Researcher: The target is an OmpH family outer membrane protein from Chlamydiia, and the site is a surface formed by its helices. The binder is a nanobody, numbered sequentially along its chain.

Target: MMKNQMKKTATMLFIAAALLFSSHKIDAAEPTAPKIGVVNFKECVDRSKMGKQEQASFEALKKQAEQVMQQKEKTLQEISAKLNDPDYLDSLSPEAEAELKHKFRALSQELAQQQQQLYQTLSQANFKIIQKLTEQVNQAANSVAKEMNLDCVINEDACFFFSSKLDITSAIIKKMDDTFSKNEE

Starting nanobody: QVQLQESGGGLVQAGGSLRLSCAASGSIFSIIAMGWYRQAPGKEREFVAGILSDGSTNYADSVKGRFTISRDNDTVYLQMNSLKPEDTAVYYCAARTIGSLLSFPGERYWGQGTQVTVSS

Predicted complex (target, then binder):
Amino acid sequence: MMKNQMKKTATMLFIAAALLFSSHKIDAAEPTAPKIGVVNFKECVDRSKMGKQEQASFEALKKQAEQVMQQKEKTLQEISAKLNDPDYLDSLSPEAEAELKHKFRALSQELAQQQQQLYQTLSQANFKIIQKLTEQVNQAANSVAKEMNLDCVINEDACFFFSSKLDITSAIIKKMDDTFSKNEE
Amino acid sequence: QVQLQESGGGLVQAGGSLRLSCAASGSIFSIIAMGWYRQAPGKEREFVAGILSDGSTNYADSVKGRFTISRDNDTVYLQMNSLKPEDTAVYYCAARTIGSLLSFPGERYWGQGTQVTVSS
Repeated sequence: MMKNQMKKTATMLFIAAALLFSSHKIDAAEPTAPKIGVVNFKECVDRSKMGKQEQASFEALKKQAEQVMQQKEKTLQEISAKLNDPDYLDSLSPEAEAELKHKFRALSQELAQQQQQLYQTLSQANFKIIQKLTEQVNQAANSVAKEMNLDCVINEDACFFFSSKLDITSAIIKKMDDTFSKNEE
Repeated sequence: QVQLQESGGGLVQAGGSLRLSCAASGSIFSIIAMGWYRQAPGKEREFVAGILSDGSTNYADSVKGRFTISRDNDTVYLQMNSLKPEDTAVYYCAARTIGSLLSFPGERYWGQGTQVTVSS
């Protein structure tokens, strides 16, 4: 009678230990692991319709700024050539040489001031464009995260490593392009 | 694309002076800063002096008061006075450009360097 009760008790203890071990094994399973998406912001800018348009717009502003400067730069180079030509300078009165030097300095100063103003314009445009692109990536990421049940979306620059399974860049770009096409209508 | 060409290096006795020049060519409008770096044998390249497009200047502590940077449109100058043997290095001109949308401000461009040797 005692032997049978001890055998039943030992069997119950083994079953209980197996259930406790199985519970720890089940609790170690990853169904509660956060779902993370990784996005390449540079790819979003390079491959999206909006990103391509904004990159082209910025390059056009740079080219326009360069064209504005070109005529004054050419005039300054012509004056510089005269100032570096001893035969030409020998043909000038001291007053004419001084006037040429003053003209060179005045044009040089004007060119520096204009370059500064054009640089500030480009800097402000760059900041606004990057802010606008970042906002669009953020909106696309929120939409994609809801569709894919993601807990977090991070830029790949924050990752030393990520597996390609986490990469949602193409989904972000598709969402950005869908939004861009609607706004153009 | 920007190309930089240094000149004015050479051998000088301690206490002497040299004037370095760096001519920029190419898209010089896009240059927002120019400057000088130097590299002694076996050492890392170090900042010496810089000038922004608004004319503001910046100097390494080791050269402040002895060196003067200036800019004349497409050319930057480094006047080096009271030279010391510790100033012996290859001097590199550097320019920073506007860059692209994602690389604003742009990368630095480097010249080929000019040797400055200060004998005691």

Modeller: Nothing here is measured in a lab: the structures are computed, and each effect is judged from the predicted interface. Every trial makes substitutions in the incumbent, the best nanobody so far, which is replaced only when a variant outranks it.

Researcher: Ser53→Arg, Ser100→Thr, Phe104→Val and Pro105→Leu: good idea or bad for binding?

Modeller: Bad; predicted binding drops sharply. In CDR3, Phe104 lies against the target's Phe58, Tyr119, Leu122, Ser123 and Asn126, while both serines only graze the target and Pro105 makes no lasting contact. Losing the ring may matter, but the variant has no reliable placement and the substitutions can't be separated.

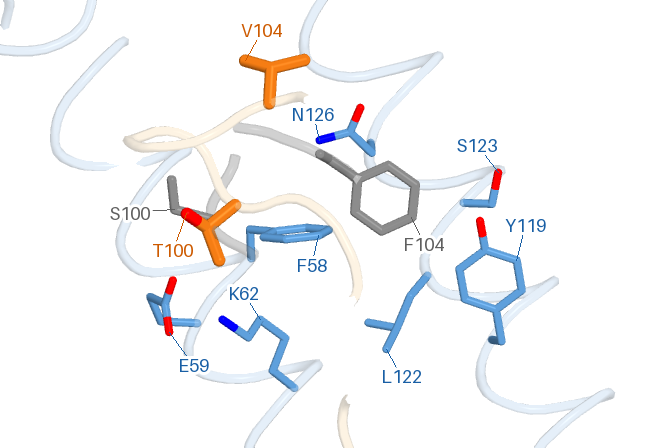
Phe104→Val and Ser100→Thr overlaid on the earlier pose near target Phe58, Lys62 and Tyr119, with old side chains gray, new ones orange and target residues blue. Throughout, dashed lines are the polar contacts of just the one model drawn; only those that persist from model to model count as bonds in the text.

Researcher: True or false: Ser53→Arg, Asp54→Ser, Leu101→Ile and Phe104→Ser would favor binding.

Modeller: False; they are predicted to disfavor it strongly. Asp54, in CDR2, touches the target's Gln116. Leu101 nestles among the target's Glu54, Gln55, Phe58, Asn126, Ile129 and Ile130, with a backbone hydrogen bond to Asn126. Isoleucine branches earlier and may fit differently, though the other substitutions could equally explain the uncertain pose.

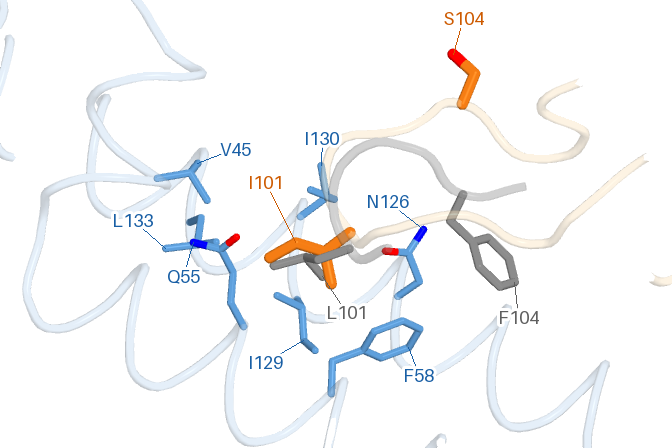
Leu101→Ile and Phe104→Ser, with target Phe58, Asn126, Ile129 and Ile130.

Researcher: After Phe29→Asn, Ile31→Met, Leu102→Phe and Phe104→Ser, how well does the nanobody bind?

Modeller: Less well than before, by prediction. In CDR1, Phe29 covers the target's Ala65, Glu66, Met69, Gln115, Leu118 and Leu122, and the backbones of Phe29 and Ile31 hydrogen-bond to that Gln115. Leu102 meets the target's Lys42 and Val45. Trading both original rings for small polar groups plausibly costs hydrophobic burial, but the new contacts are unresolved.

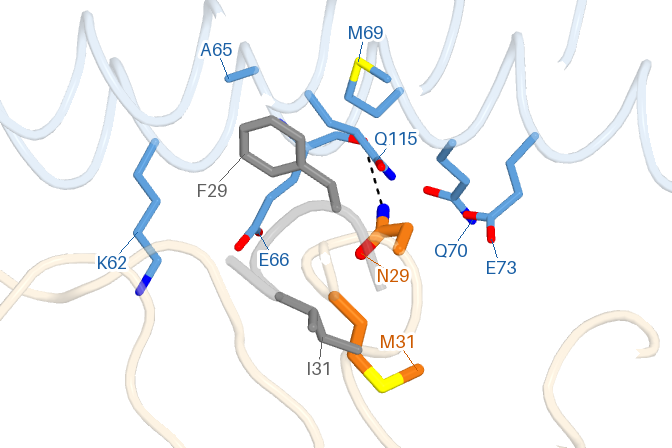
Phe29→Asn and Ile31→Met, with target Ala65, Met69 and Gln115.

Researcher: Tell me what Pro105→Asp does to affinity.

Modeller: It lowers predicted affinity greatly, and the nanobody no longer settles in a clear position. Pro105 has no consistent target contact, so contacts don't explain this. Perhaps a negative charge here disturbs the loop.

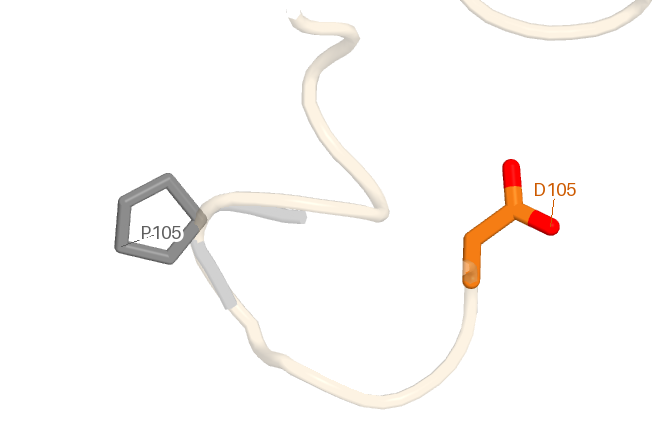
Pro105→Asp overlaid on the earlier pose, with no target residue near enough to draw.

Researcher: Will the variant with Phe29→Lys, Ser53→His, Ile98→Gln and Leu101→Thr bind worse?

Modeller: Yes, far worse in the prediction. Ile98, in CDR3, rests against the target's Lys62 and Leu122. It turns polar along with Leu101, while Phe29 becomes charged. That probably strips away nonpolar contact, though no dependable pose shows where.

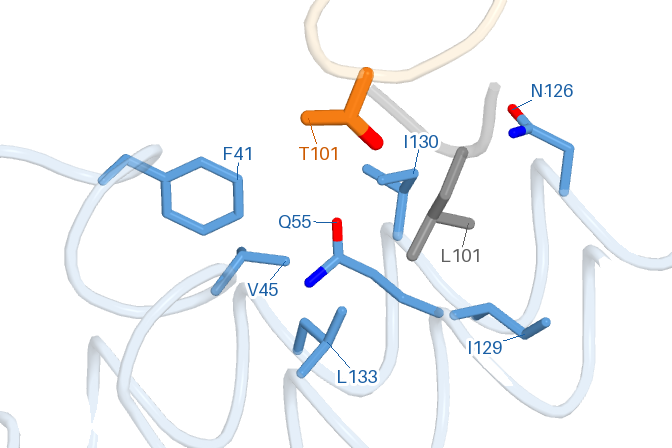
Leu101→Thr overlaid on the earlier pose, with target Asn126, Ile129 and Ile130.

Researcher: Do Ile98→Glu, Gly99→Tyr, Ser100→Trp and Leu101→Ser make a stronger binder than the incumbent?

Modeller: No, it is expected to be much weaker. This rewrites a continuous stretch of CDR3, including Gly99, whose backbone hydrogen-bonds to the target's Lys62. Bulky rings replace small residues, and the flanking hydrophobic side chains disappear. The fit becomes indeterminate, with no single cause identifiable.

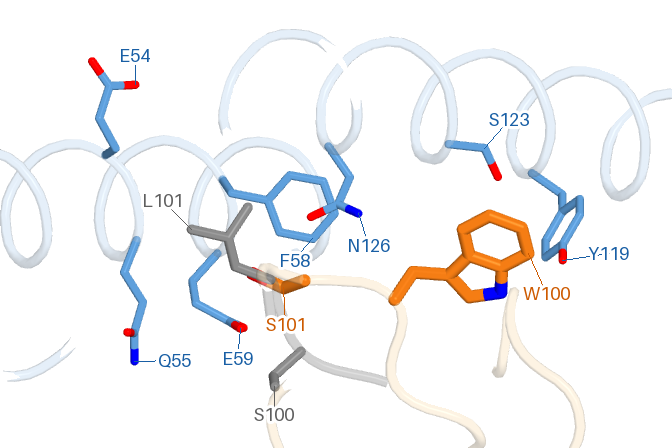
Leu101→Ser and Ser100→Trp, with target Gln55, Phe58 and Asn126.

Researcher: Is Gly99→Ala alone a good idea or a bad one?

Modeller: A bad one; computed binding falls steeply. Alanine could in principle keep the backbone bond to the target's Lys62, yet no convincing complex emerges. I infer that the loop needs a backbone shape that glycine allows, or lacks room for even a methyl group.

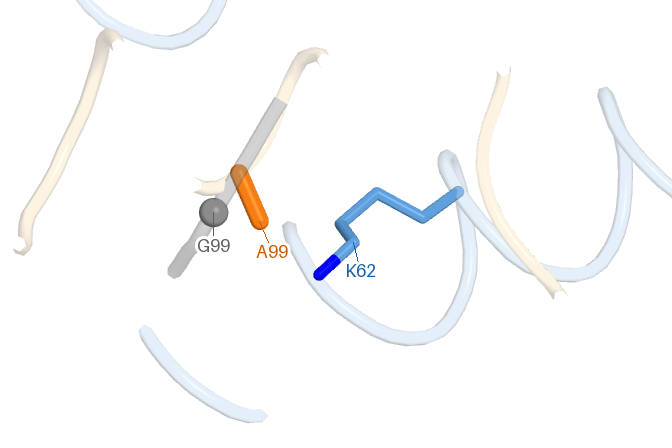
Gly99→Ala overlaid on the earlier pose beside target Lys62.

Researcher: True or false: Ile98→Asn would favor binding.

Modeller: False; it is modelled as strongly unfavorable. Isoleucine offers a nonpolar surface to the target's Leu122 and the hydrocarbon stem of its Lys62. An amide would probably shed water there without adequate compensation, although the variant's placement is too doubtful to confirm that.

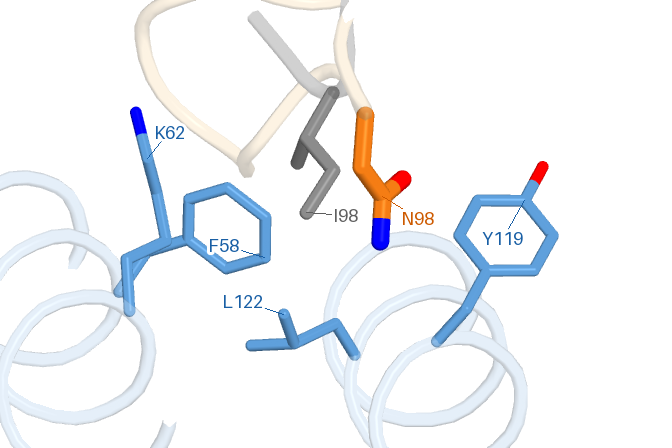
Ile98→Asn overlaid on the earlier pose, with target Lys62 and Leu122.

Researcher: How well does it bind after Phe29→Met, Ile31→Leu, Leu101→Val and Phe104→Glu?

Modeller: Probably far less well, with no well-defined pose predicted. The first three substitutions stay hydrophobic but change shape, and glutamate brings a charge where the ring met the target's Phe58 and Leu122. That looks costly, but this trial doesn't isolate it.

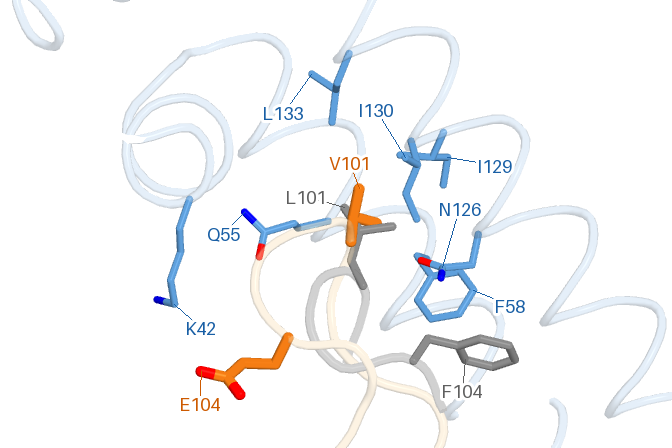
Leu101→Val and Phe104→Glu, with target Phe58, Asn126 and Ile130.

Researcher: What does Ile98→Ala do to affinity?

Modeller: It lowers it substantially in the model, leaving the docking unclear. Alanine is nonpolar but probably too short to reach the target's Lys62 and Leu122. Taken with asparagine, this suggests the position needs bulk as well as hydrophobicity.

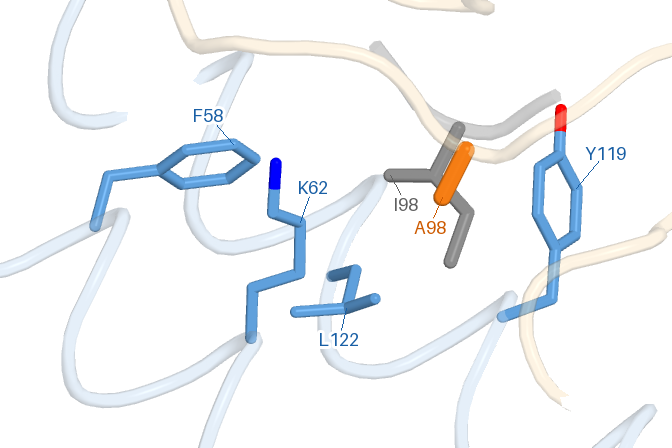
Ile98→Ala, with target Phe58, Lys62 and Leu122.

Researcher: Will Ser27→Thr, Ile31→Asn, Ser100→Ile and Phe104→Asp make it bind worse?

Modeller: Yes, much worse, as predicted. Ser27 only brushes the target's Glu66, and Ile31 bonds through its backbone. Aspartate in place of Phe104's broad contact is therefore my suspect, but there is no trustworthy pose to check.

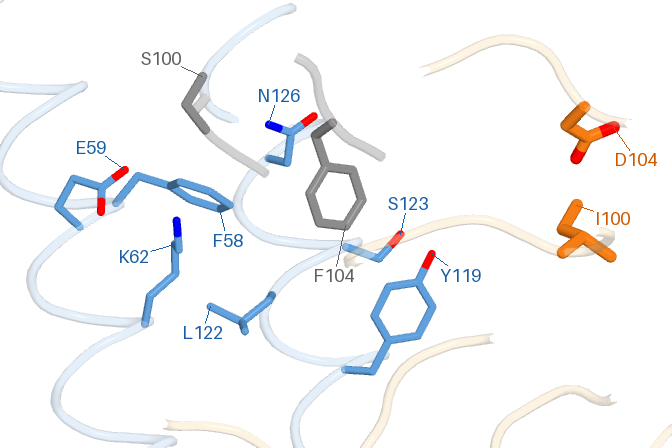
Ser100→Ile and Phe104→Asp overlaid on the earlier pose, with target Phe58, Lys62 and Tyr119.

Researcher: Is Phe104→Val by itself stronger than the incumbent?

Modeller: No, its predicted binding is far weaker, and this substitution alone unsettles the complex. Valine is hydrophobic but presumably cannot span the target's Phe58, Tyr119 and Leu122 as a flat ring does. That fits the losses in every variant with serine or an acid here.

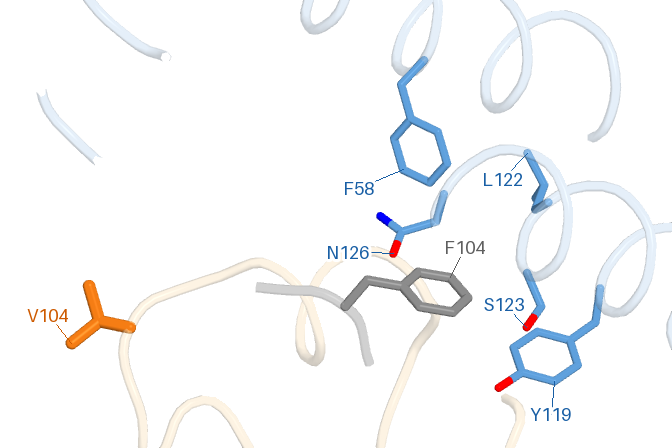
Phe104→Val overlaid on the earlier pose, with target Phe58, Tyr119 and Leu122.

Researcher: Leu101→Ser by itself: good idea or bad?

Modeller: Bad; expected affinity plunges and the binding mode is uncertain. A small hydroxyl side chain probably leaves the target's Phe58, Ile129 and Ile130 uncovered. The starting nanobody remains the incumbent.

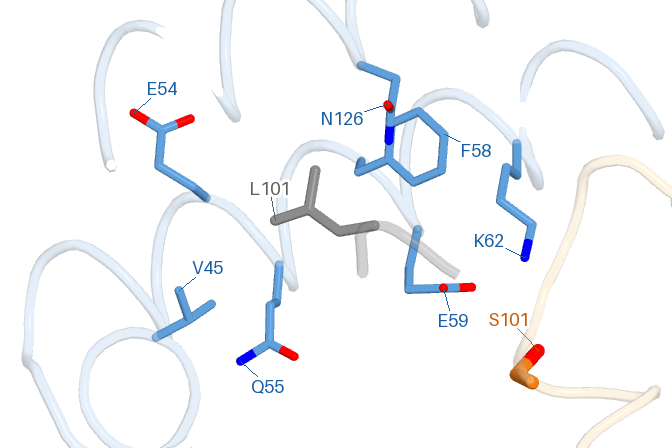
Leu101→Ser, with target Gln55, Phe58 and Asn126.

Researcher: True or false: Phe29→Trp would favor binding.

Modeller: True, by a large predicted margin. Tryptophan keeps the target's Ala65, Glu66 and Met69 and adds its Lys62, while giving up Leu118, Leu122 and Gln115, including the hydrogen bond. The nanobody's Ile98 and Pro105 also gain contact with the target's Tyr119. The broader ring may sit better along that helix and help seat CDR3. This becomes the incumbent.

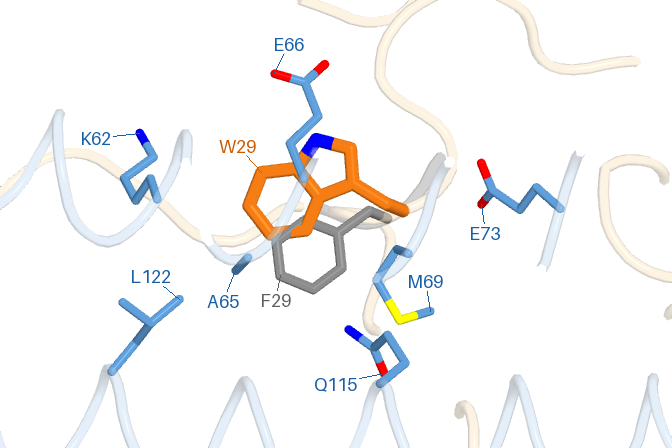
Phe29→Trp, with target Lys62, Ala65, Glu66 and Met69.

Researcher: After Trp29→Phe, Ser100→Gly, Ser103→Gly and Pro105→Leu, how well does it bind?

Modeller: Less well than the incumbent, the prediction says. Phenylalanine regains the target's Leu122 and the bond to Gln115, but loses Lys62. Gly100 still only skims the surface, Gly103 stays clear of it like the serine, and Leu105 drops the contact with target Tyr119. The nanobody's Ser53 loses a hydrogen bond to target Gln115, and its Ile98 leaves target Leu122. The result fits a preference for tryptophan, though added loop flexibility may contribute. Trp29 stays.

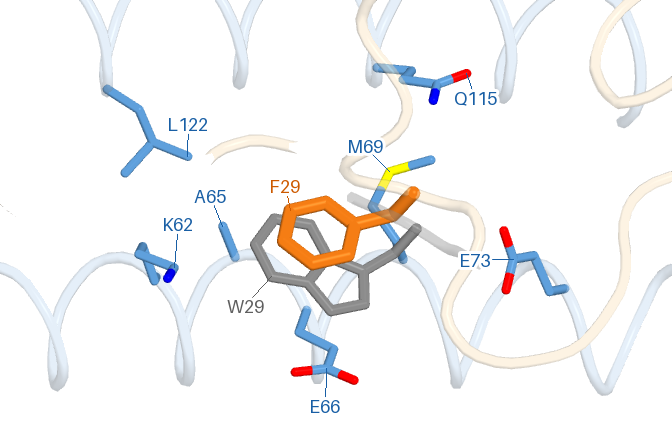
Trp29→Phe, with target Lys62, Met69, Gln115 and Leu122.

Researcher: Tell me what Leu52→Thr, Ser100→Arg, Leu102→Tyr and Pro105→Val do to affinity.

Modeller: They raise predicted affinity, and all are kept. Tyr102 retains the target's Lys42, exchanges Val45 for Phe41 and Ile130, and forms a backbone hydrogen bond to Asn126. Its neighbor Leu101 loses its own bond to that asparagine but picks up the valine. Arg100 leans on the target's Gln55, though its positive charge lies near Lys42, a possible repulsion. Position 52 stays off the target, and Val105 loses target Tyr119.

Elsewhere, the nanobody's Ser27 gains a hydrogen bond to target Glu66. The bond to target Gln115 passes from Ser53 to Trp29's backbone, and Ile98 leaves target Leu122. Tyrosine's wider coverage could explain the gain, but no substitution is isolated.

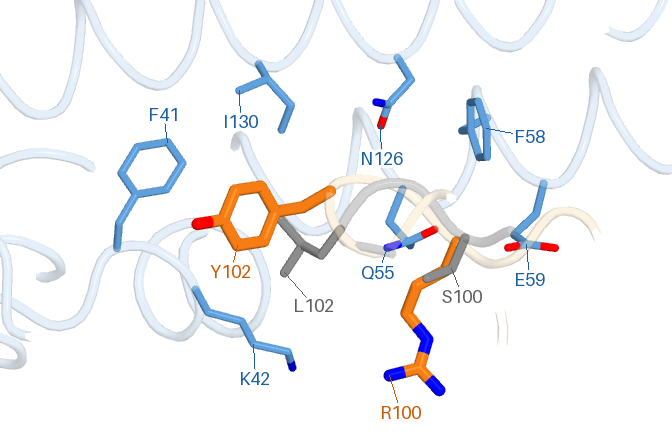
Leu102→Tyr and Ser100→Arg, with target Phe41, Lys42, Gln55 and Ile130.

Researcher: Which design is best overall?

Modeller: That last one, carrying Trp29, Thr52, Arg100, Tyr102 and Val105. It is predicted to bind far better than the start, with moderate confidence in the interface.

Final nanobody: QVQLQESGGGLVQAGGSLRLSCAASGSIWSIIAMGWYRQAPGKEREFVAGITSDGSTNYADSVKGRFTISRDNDTVYLQMNSLKPEDTAVYYCAARTIGRLYSFVGERYWGQGTQVTVSS

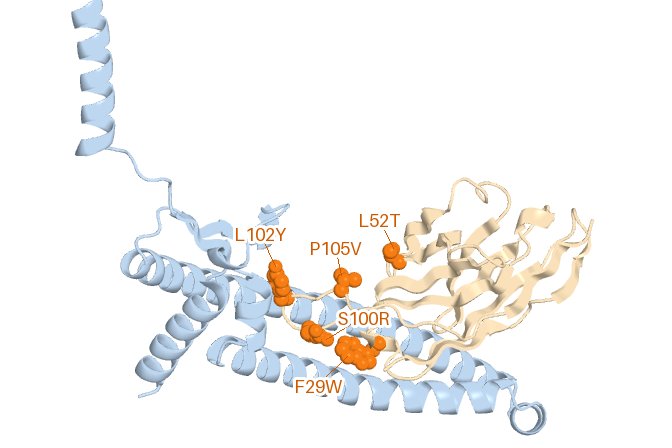
The whole final complex, with the target pale blue, the nanobody pale orange and side chains that differ from the start as orange spheres.

Researcher: What does this target want from a binder?

Modeller: The predictions favor large hydrophobic side chains from CDR1 and CDR3 laid across its helices. That means tryptophan at 29 against the target's Lys62, Ala65 and Met69, isoleucine at 98 by its Tyr119, leucine at 101 by its Ile129 and Ile130, and phenylalanine at 104 across its Phe58, Tyr119 and Leu122. Glycine is favored at 99, and backbone hydrogen bonds reach the target's Gln55, Lys62, Gln115 and Asn126. Tyrosine at 102 and arginine at 100 are supported only as part of a group.

The predictions argue against small or polar replacements at 98, 101 and 104, even a methyl group at 99, and aspartate at 105, although that position can accommodate valine.